# Mutating a minibinder against an HPt domain-containing protein

The target was an HPt domain-containing protein from a Rhodospirillaceae bacterium.

Target sequence: MASEPGPAIDLDHLGIYTQGNRDLELELLTMFLPNAQGYVDAMAEQAEVVHDSEAWWMSAHSLKGVSLGVGAGQLAELAEAAELLRDGAAHRRQEQIAALRSALERVRRFVAELG

Starting binder sequence: SDEEFYAELLEIAFEQLAVYMDLKATGNPDALEELNAVNEKYLALLEEYGPSSDKRIQEAIYAIDFLYFTIKDKILEALQ

This is the structural model for those sequences.
């Protein structure tokens, strides 16, 4: 990718809601991670079956929403791209899962270093 | 206006987080009722202002939805 990725979590965005309370930020991010992981895992299970395109879209849409909510910009962009792949080629969905997993790992490392 | 809508959405998120912090600090047995009351205010705001293409408003709505379900799950866990 030519563009540099933004931070794994936009703390200026999240800070709007937490008003800089770091303990609250860590708690919200700790609740976010298993939800986000669950959506990615669900998409990985559905990538092989054409009949699950609605389930694929719903998981991607949900991941986009929670990612935008906590300020996970890269995850949100990748989830939006995943929504567009609901009827696309299986290898593109597989590539998207790999990208989503990499981005989620960036967030996980960010949260580990914050706490 | 979009500015007024955004400001009111931020207040919703602050109220949701206040419910969560009170639950953690005191074990507030009324936490679910309080969260539901905040959610009713939120839904009324969405009806009053309608859809918006403002990015800050869209992001605030995503945050509020995330907080609602996450805090509700925490409240339900505390009831076990």
């Amino acid at each position: 990718m030519a563009s540099e990725p933004g931070p794994a979590i936009d703390l200026d965005h999240l800070g709007i809601y937490t008003q800089g309370n770091r303990d609250l930020e860590l708690e919200l991010l700790t609740m976010f991670l298993p939800n986000a992981q669950g959506y990615v895992d669900a998409m990985a299970e559905q990538a092989e079956v054409v009949h699950d395109s609605e389930a694929w879209w719903m998981s991607a849409h949900s991941l986009k929403g929670v990612s935008l909510g906590v300020g996970a910009g890269q995850l949100a962009e990748l989830a939006e791209a995943a929504e567009l792949l609901r009827d696309g080629a299986a290898h593109r969905r597989q590539e998207q899962i790999a990208a989503l997993r990499s981005a989620l790992e960036r967030v996980r490392r960010f949260v580990a270093e914050l706490g | 206006s979009d500015e007024e809508f955004y400001a009111e959405l931020l207040e919703i998120a602050f109220e949701q987080l206040a419910v969560y912090m009170d639950l953690k600090a005191t074990g507030n047995p009324d936490a679910l009722e309080e969260l539901n009351a905040v959610n009713e205010k939120y839904l009324a705001l969405l009806e009053e202002y309608g859809p918006s293409s403002d990015k800050r408003i869209q992001e605030a709505i995503y945050a509020i939805d995330f907080l609602y379900f996450t805090i509700k799950d925490k409240i339900l866990e505390a009831l076990q």

All structures and binding changes described here were computational predictions, not experimental observations.

## L17→V

The first mutation shortened binder L17, which reached from helix 1 to target Y17, L24 and L28. The variant ranked far higher and became the running best. Valine met target T18 and L24, while binder A60 and L67 gained contact with target Y17, and binder F66 with target M31. The smaller side chain probably let helix 3 settle against the target, outweighing a lost salt bridge between binder K24 and target E27.

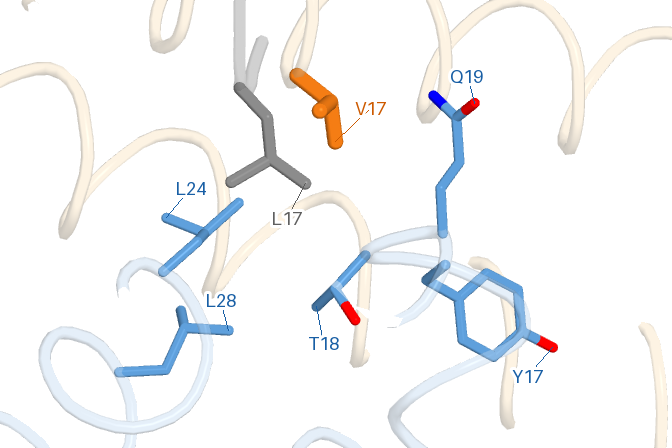
L17→V, with the old side chain in gray, the new one in orange, and target Y17, T18, L24 and L28 in blue. Each close-up shows one of several predicted models, with close polar atoms joined by dashes; the text goes by what most predictions agree on, which may be fewer bonds.

## L67→F

On helix 3, binder L67 lay against target Y17, L24 and L28. Phenylalanine was predicted to be neutral, so leucine stayed. The ring reached target L14 and T18 but left L24, apparently an even trade.

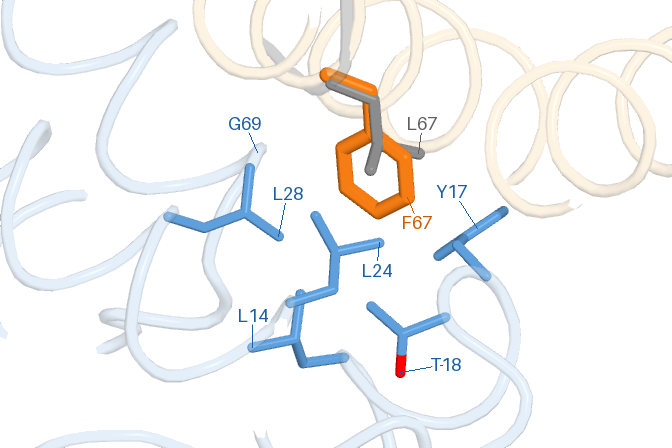
L67→F among target L14, Y17, T18, L24 and L28.

## F14→M

Methionine replaced binder F14, a helix 1 residue resting on target Q19. The ranking was essentially unchanged, and the running best was kept. Methionine only grazed Q19, suggesting that close packing there contributed little.

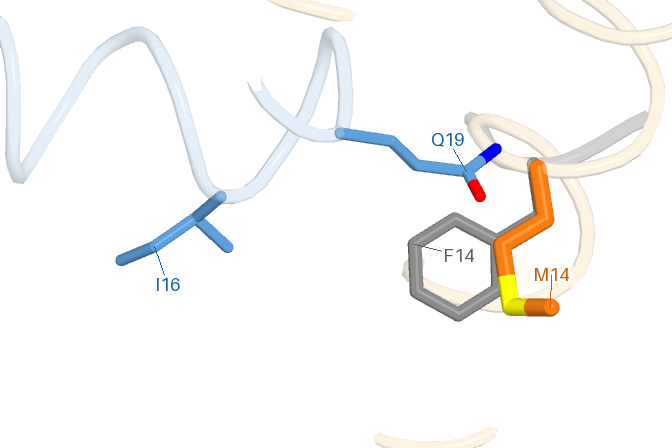
F14→M beside target I16 and Q19.

## Y20→E

Binder Y20, which covered target L24 from helix 1, became glutamate. The calculation strongly disfavored this variant and could not place it reliably on the target. Removing the ring and bringing a negative charge near target D23 and E27 may both have hurt.

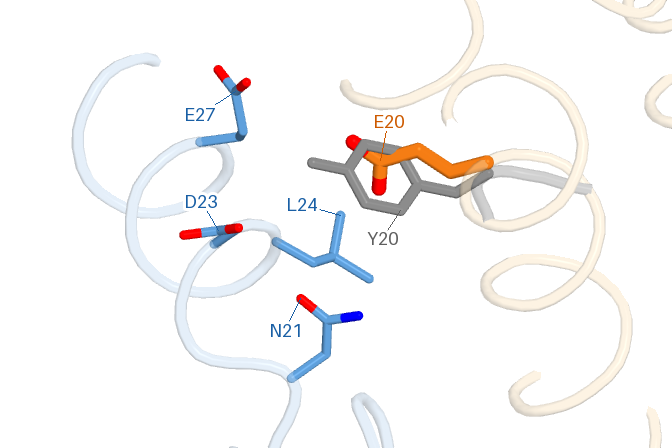
Y20→E overlaid on the running best's pose, near target D23, L24 and E27.

## V17→Q

Glutamine was tried at binder V17, which touched target T18 and L24. The variant was predicted to bind worse. Its amide made a hydrogen bond to the target's T18 backbone, and the side chain contacted Q19 and L24. Since valine outranked both leucine and glutamine, compactness seemed to matter more here than that bond.

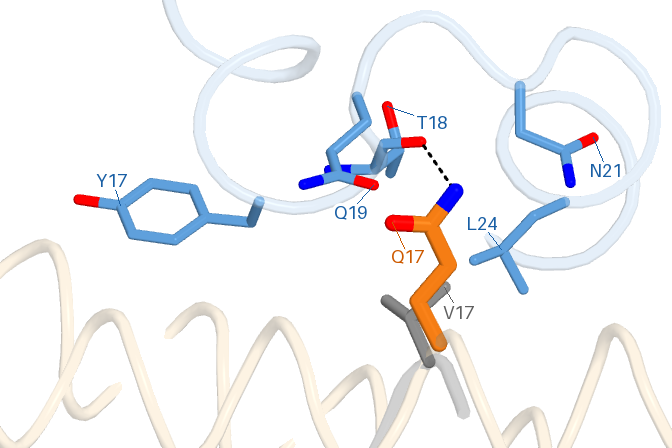
V17→Q with target T18, Q19 and L24.

## F14→Y

This mutation added a hydroxyl to binder F14, next to target Q19. It ranked lower than the running best. Tyrosine kept the Q19 contact, but binder V17, A63 and F66 lost target T18, G69 and M31, respectively, while binder T70 and K74 picked up M31. The cost may have come from this rearrangement, as the local contact did not explain it.

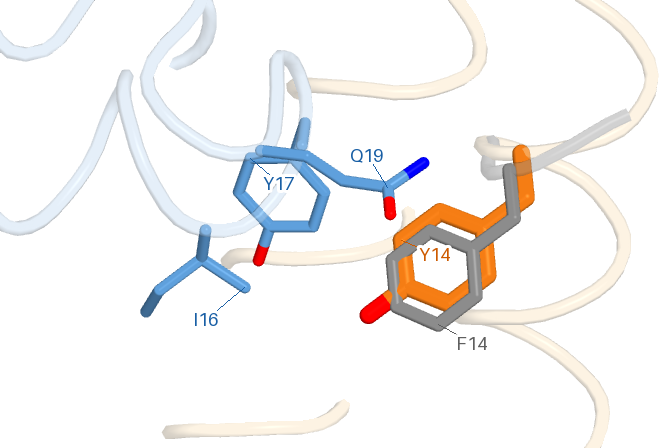
F14→Y next to target I16, Y17 and Q19.

## Y20→L

Leucine took the place of binder Y20 over target L24 and was predicted to be deleterious. It still touched L24, and binder K24 regained its salt bridge to target E27, but binder L10, F14 and V17 lost contacts along target Y17 to Q19. Tyrosine may have held helix 1 in a more suitable position.

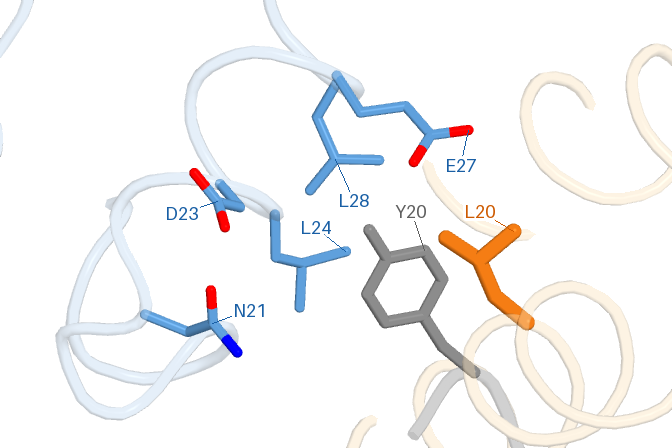
Y20→L facing target L24, E27 and L28.

## L67→Y

Binder L67, still against target Y17, L24 and L28, was changed to tyrosine. The calculation disfavored the mutation. Tyrosine touched the same target residues as phenylalanine had, so the likely penalty was putting a polar hydroxyl into largely nonpolar surroundings.

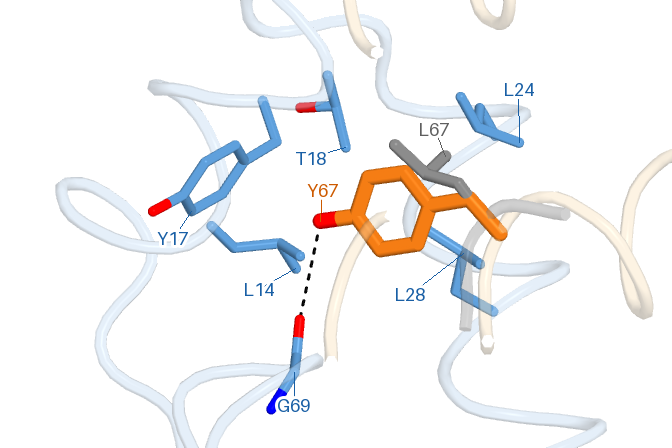
L67→Y among target L14, Y17, T18 and L28.

## A60→I

Binder A60, on helix 3, presented a methyl group to target Y17. With isoleucine there, the design ranked far lower. The Y17 contact remained, but binder L10, F14 and V17 lost target Y17, Q19 and T18, respectively. The branched side chain probably crowded the target's tyrosine and displaced helix 1.

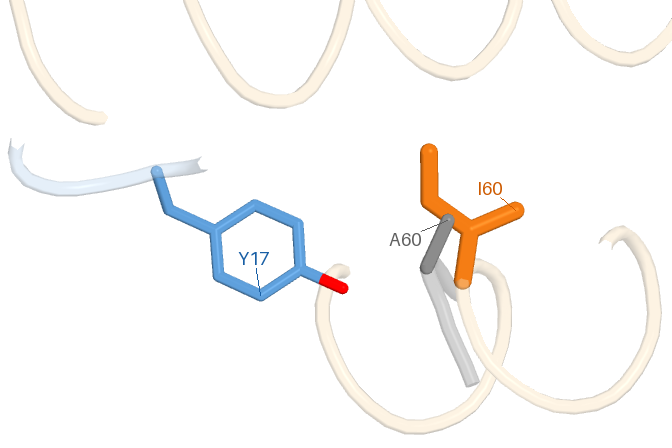
A60→I against target Y17.

## E59→D

Binder E59, on helix 3 against target H13, was shortened by one methylene. This was predicted to be beneficial, and the variant became the running best. Aspartate only brushed target H13 and Y17. Elsewhere, binder K24 paired with target E27 again, and binder F66 and T70 reached target G69 and M31, respectively, although other contacts were lost. The shorter acid may have fitted more easily, but the contacts gave no clear explanation.

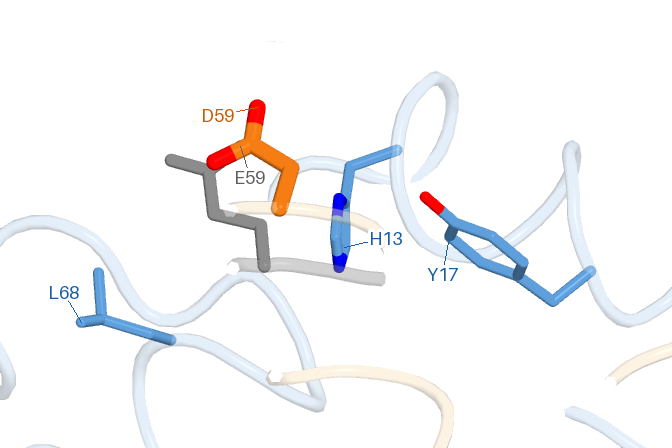
E59→D near target H13, Y17 and L68.

## L67→M

Methionine was introduced at binder L67, which now touched only target L28. The variant was predicted to bind better and was carried forward. Methionine spanned target Y17 and L28, and binder F66 recovered target M31, although binder Y20 and K24 lost their polar bonds to target E27. A flexible nonpolar chain plausibly followed this surface better than branched leucine or a rigid ring.

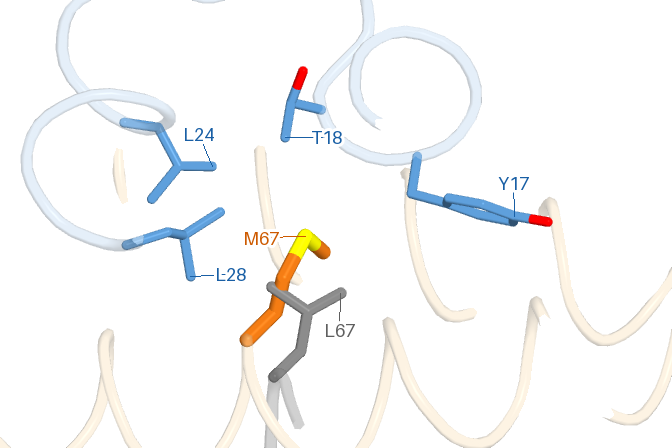
L67→M with target Y17, T18, L24 and L28.

## F66→Y

Binder F66 projected from helix 3 into a hydrophobic pocket formed by target L28, M31, F32, V66 and V70. Changing it to tyrosine was predicted to be strongly deleterious. No dependable binding mode emerged, perhaps because the pocket offered the hydroxyl no suitable partner.

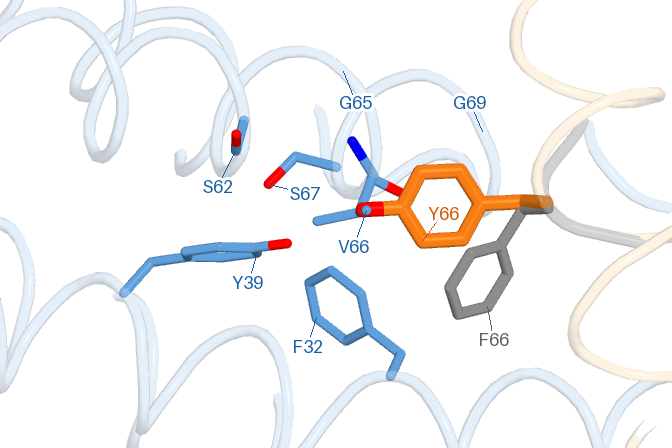
F66→Y superimposed on the running best's pose, with target F32, G65, V66 and G69.

## F66→V

Valine was substituted for binder F66 in the same pocket. This variant ranked far below the running best, and its placement was uncertain. Valine was presumably too short to fill the space left by the ring.

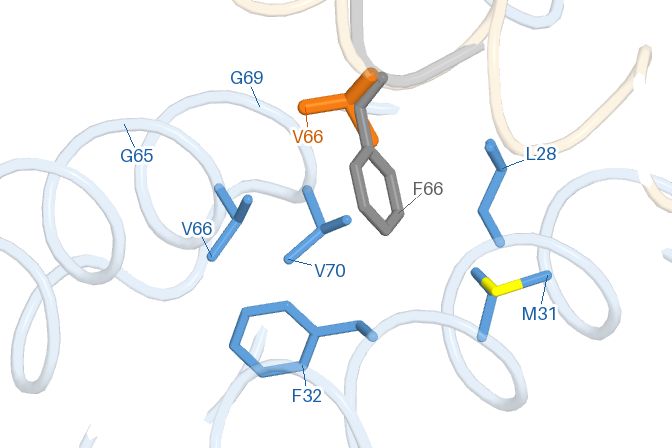
F66→V overlaid on the running best's pose, among target L28, M31, F32, V66 and V70.

## A13→H

Binder A13, on helix 1 against target Y17, became histidine. The calculation heavily disfavored the change and gave no trustworthy arrangement of the complex. There was probably little room beside the target's tyrosine for an imidazole ring.

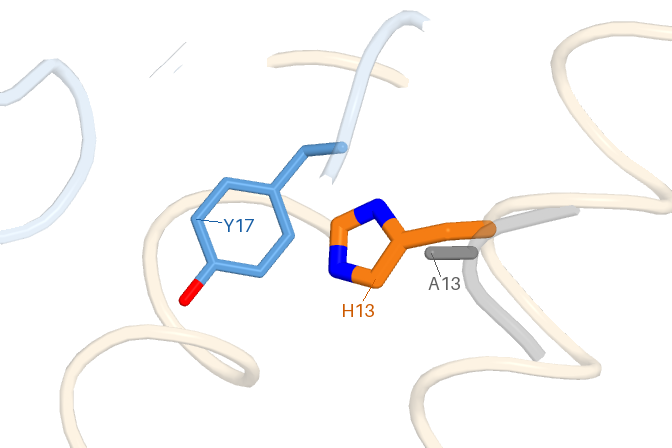
A13→H beside target Y17.

## F66→L

Leucine replaced the ring of binder F66 among target L28, M31, F32, V66 and V70. The variant was predicted to bind much worse. Leucine touched target L28, G69 and V70 but missed M31, F32 and V66, suggesting that hydrophobicity without the ring's reach was insufficient.

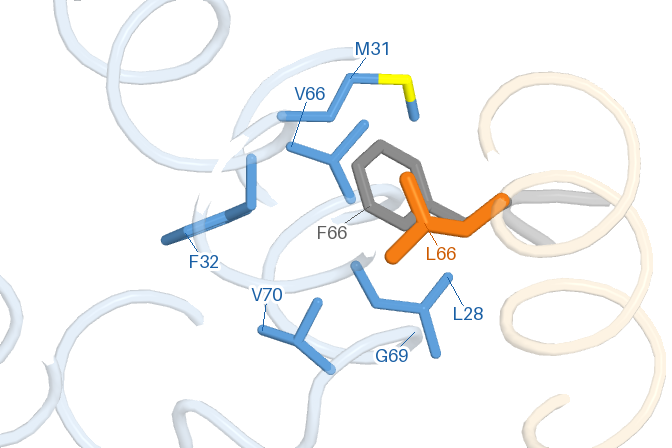
F66→L with target L28, M31, F32, V66, G69 and V70.

## Y62→I

Binder Y62, on helix 3, lay across target G65 and L68. The isoleucine variant ranked much lower, with no well-defined position on the target. Glycine leaves a flat patch on a helix, which an aromatic ring probably covered better than a branched side chain could.

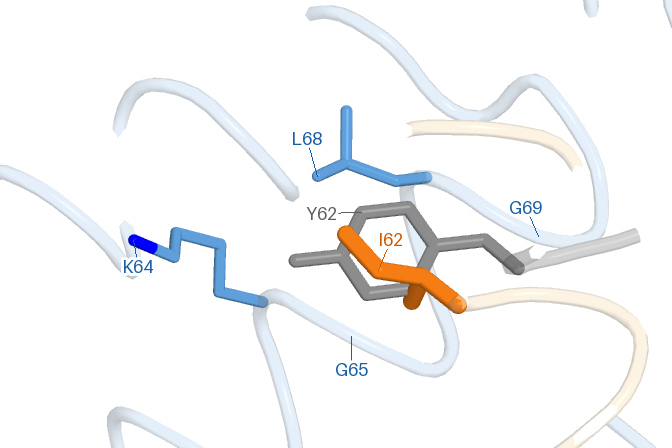
Y62→I near target K64, G65, L68 and G69.

## F66→W

Binder F66, in its pocket around target F32 and V66, was enlarged to tryptophan. The mutation was strongly disfavored by the calculation, and the complex could not be modelled reliably. The indole was likely too large for a space that suited a phenyl ring.

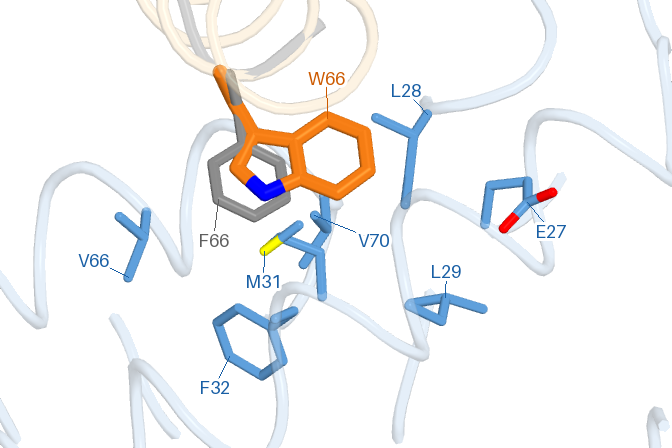
F66→W superimposed on the running best's pose, with target L28, M31, F32, V66 and V70.

## The best design: L17→V + E59→D + L67→M

The best design carried these three mutations and ranked far higher than the start, with a confidently predicted interface.

Final binder sequence: SDEEFYAELLEIAFEQVAVYMDLKATGNPDALEELNAVNEKYLALLEEYGPSSDKRIQDAIYAIDFMYFTIKDKILEALQ

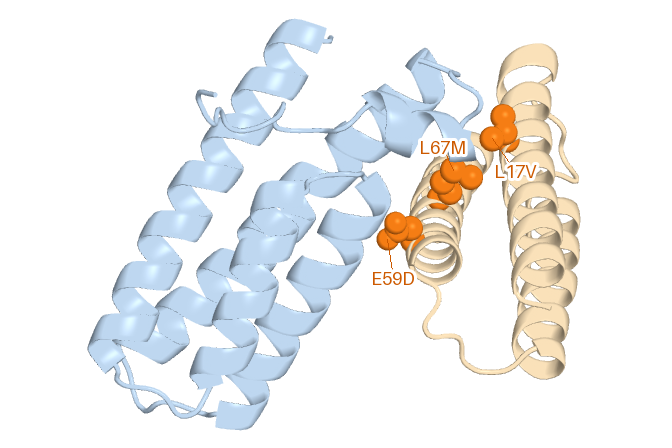
The final complex, with the target in pale blue, the binder in pale orange, and L17→V + E59→D + L67→M as orange spheres.

## What the predictions favored

The predictions favored a closely fitted, mostly nonpolar face on binder helices 1 and 3. Binder position 66 called for phenylalanine in the pocket of target L28, M31, F32, V66 and V70; smaller, larger and more polar replacements all ranked far lower. Tyrosine was preferred at binder 62, over target G65 and L68, and at binder 20, against target L24 and E27.

Around target Y17, the calculation favored small alanines at binder 13 and 60 and a flexible methionine at 67. Compact valine suited binder 17, and aspartate outranked glutamate at 59. Binder 14 accepted phenylalanine or methionine, whereas tyrosine ranked lower.

The predictions argued against bulk at binder 13 and 60, an acid at 20, and hydroxyl-bearing rings at 66 and 67. They also gave little reason to sacrifice fit for a polar bond: the salt bridge from binder K24 to target E27 disappeared in some variants that ranked higher and appeared in some that ranked lower.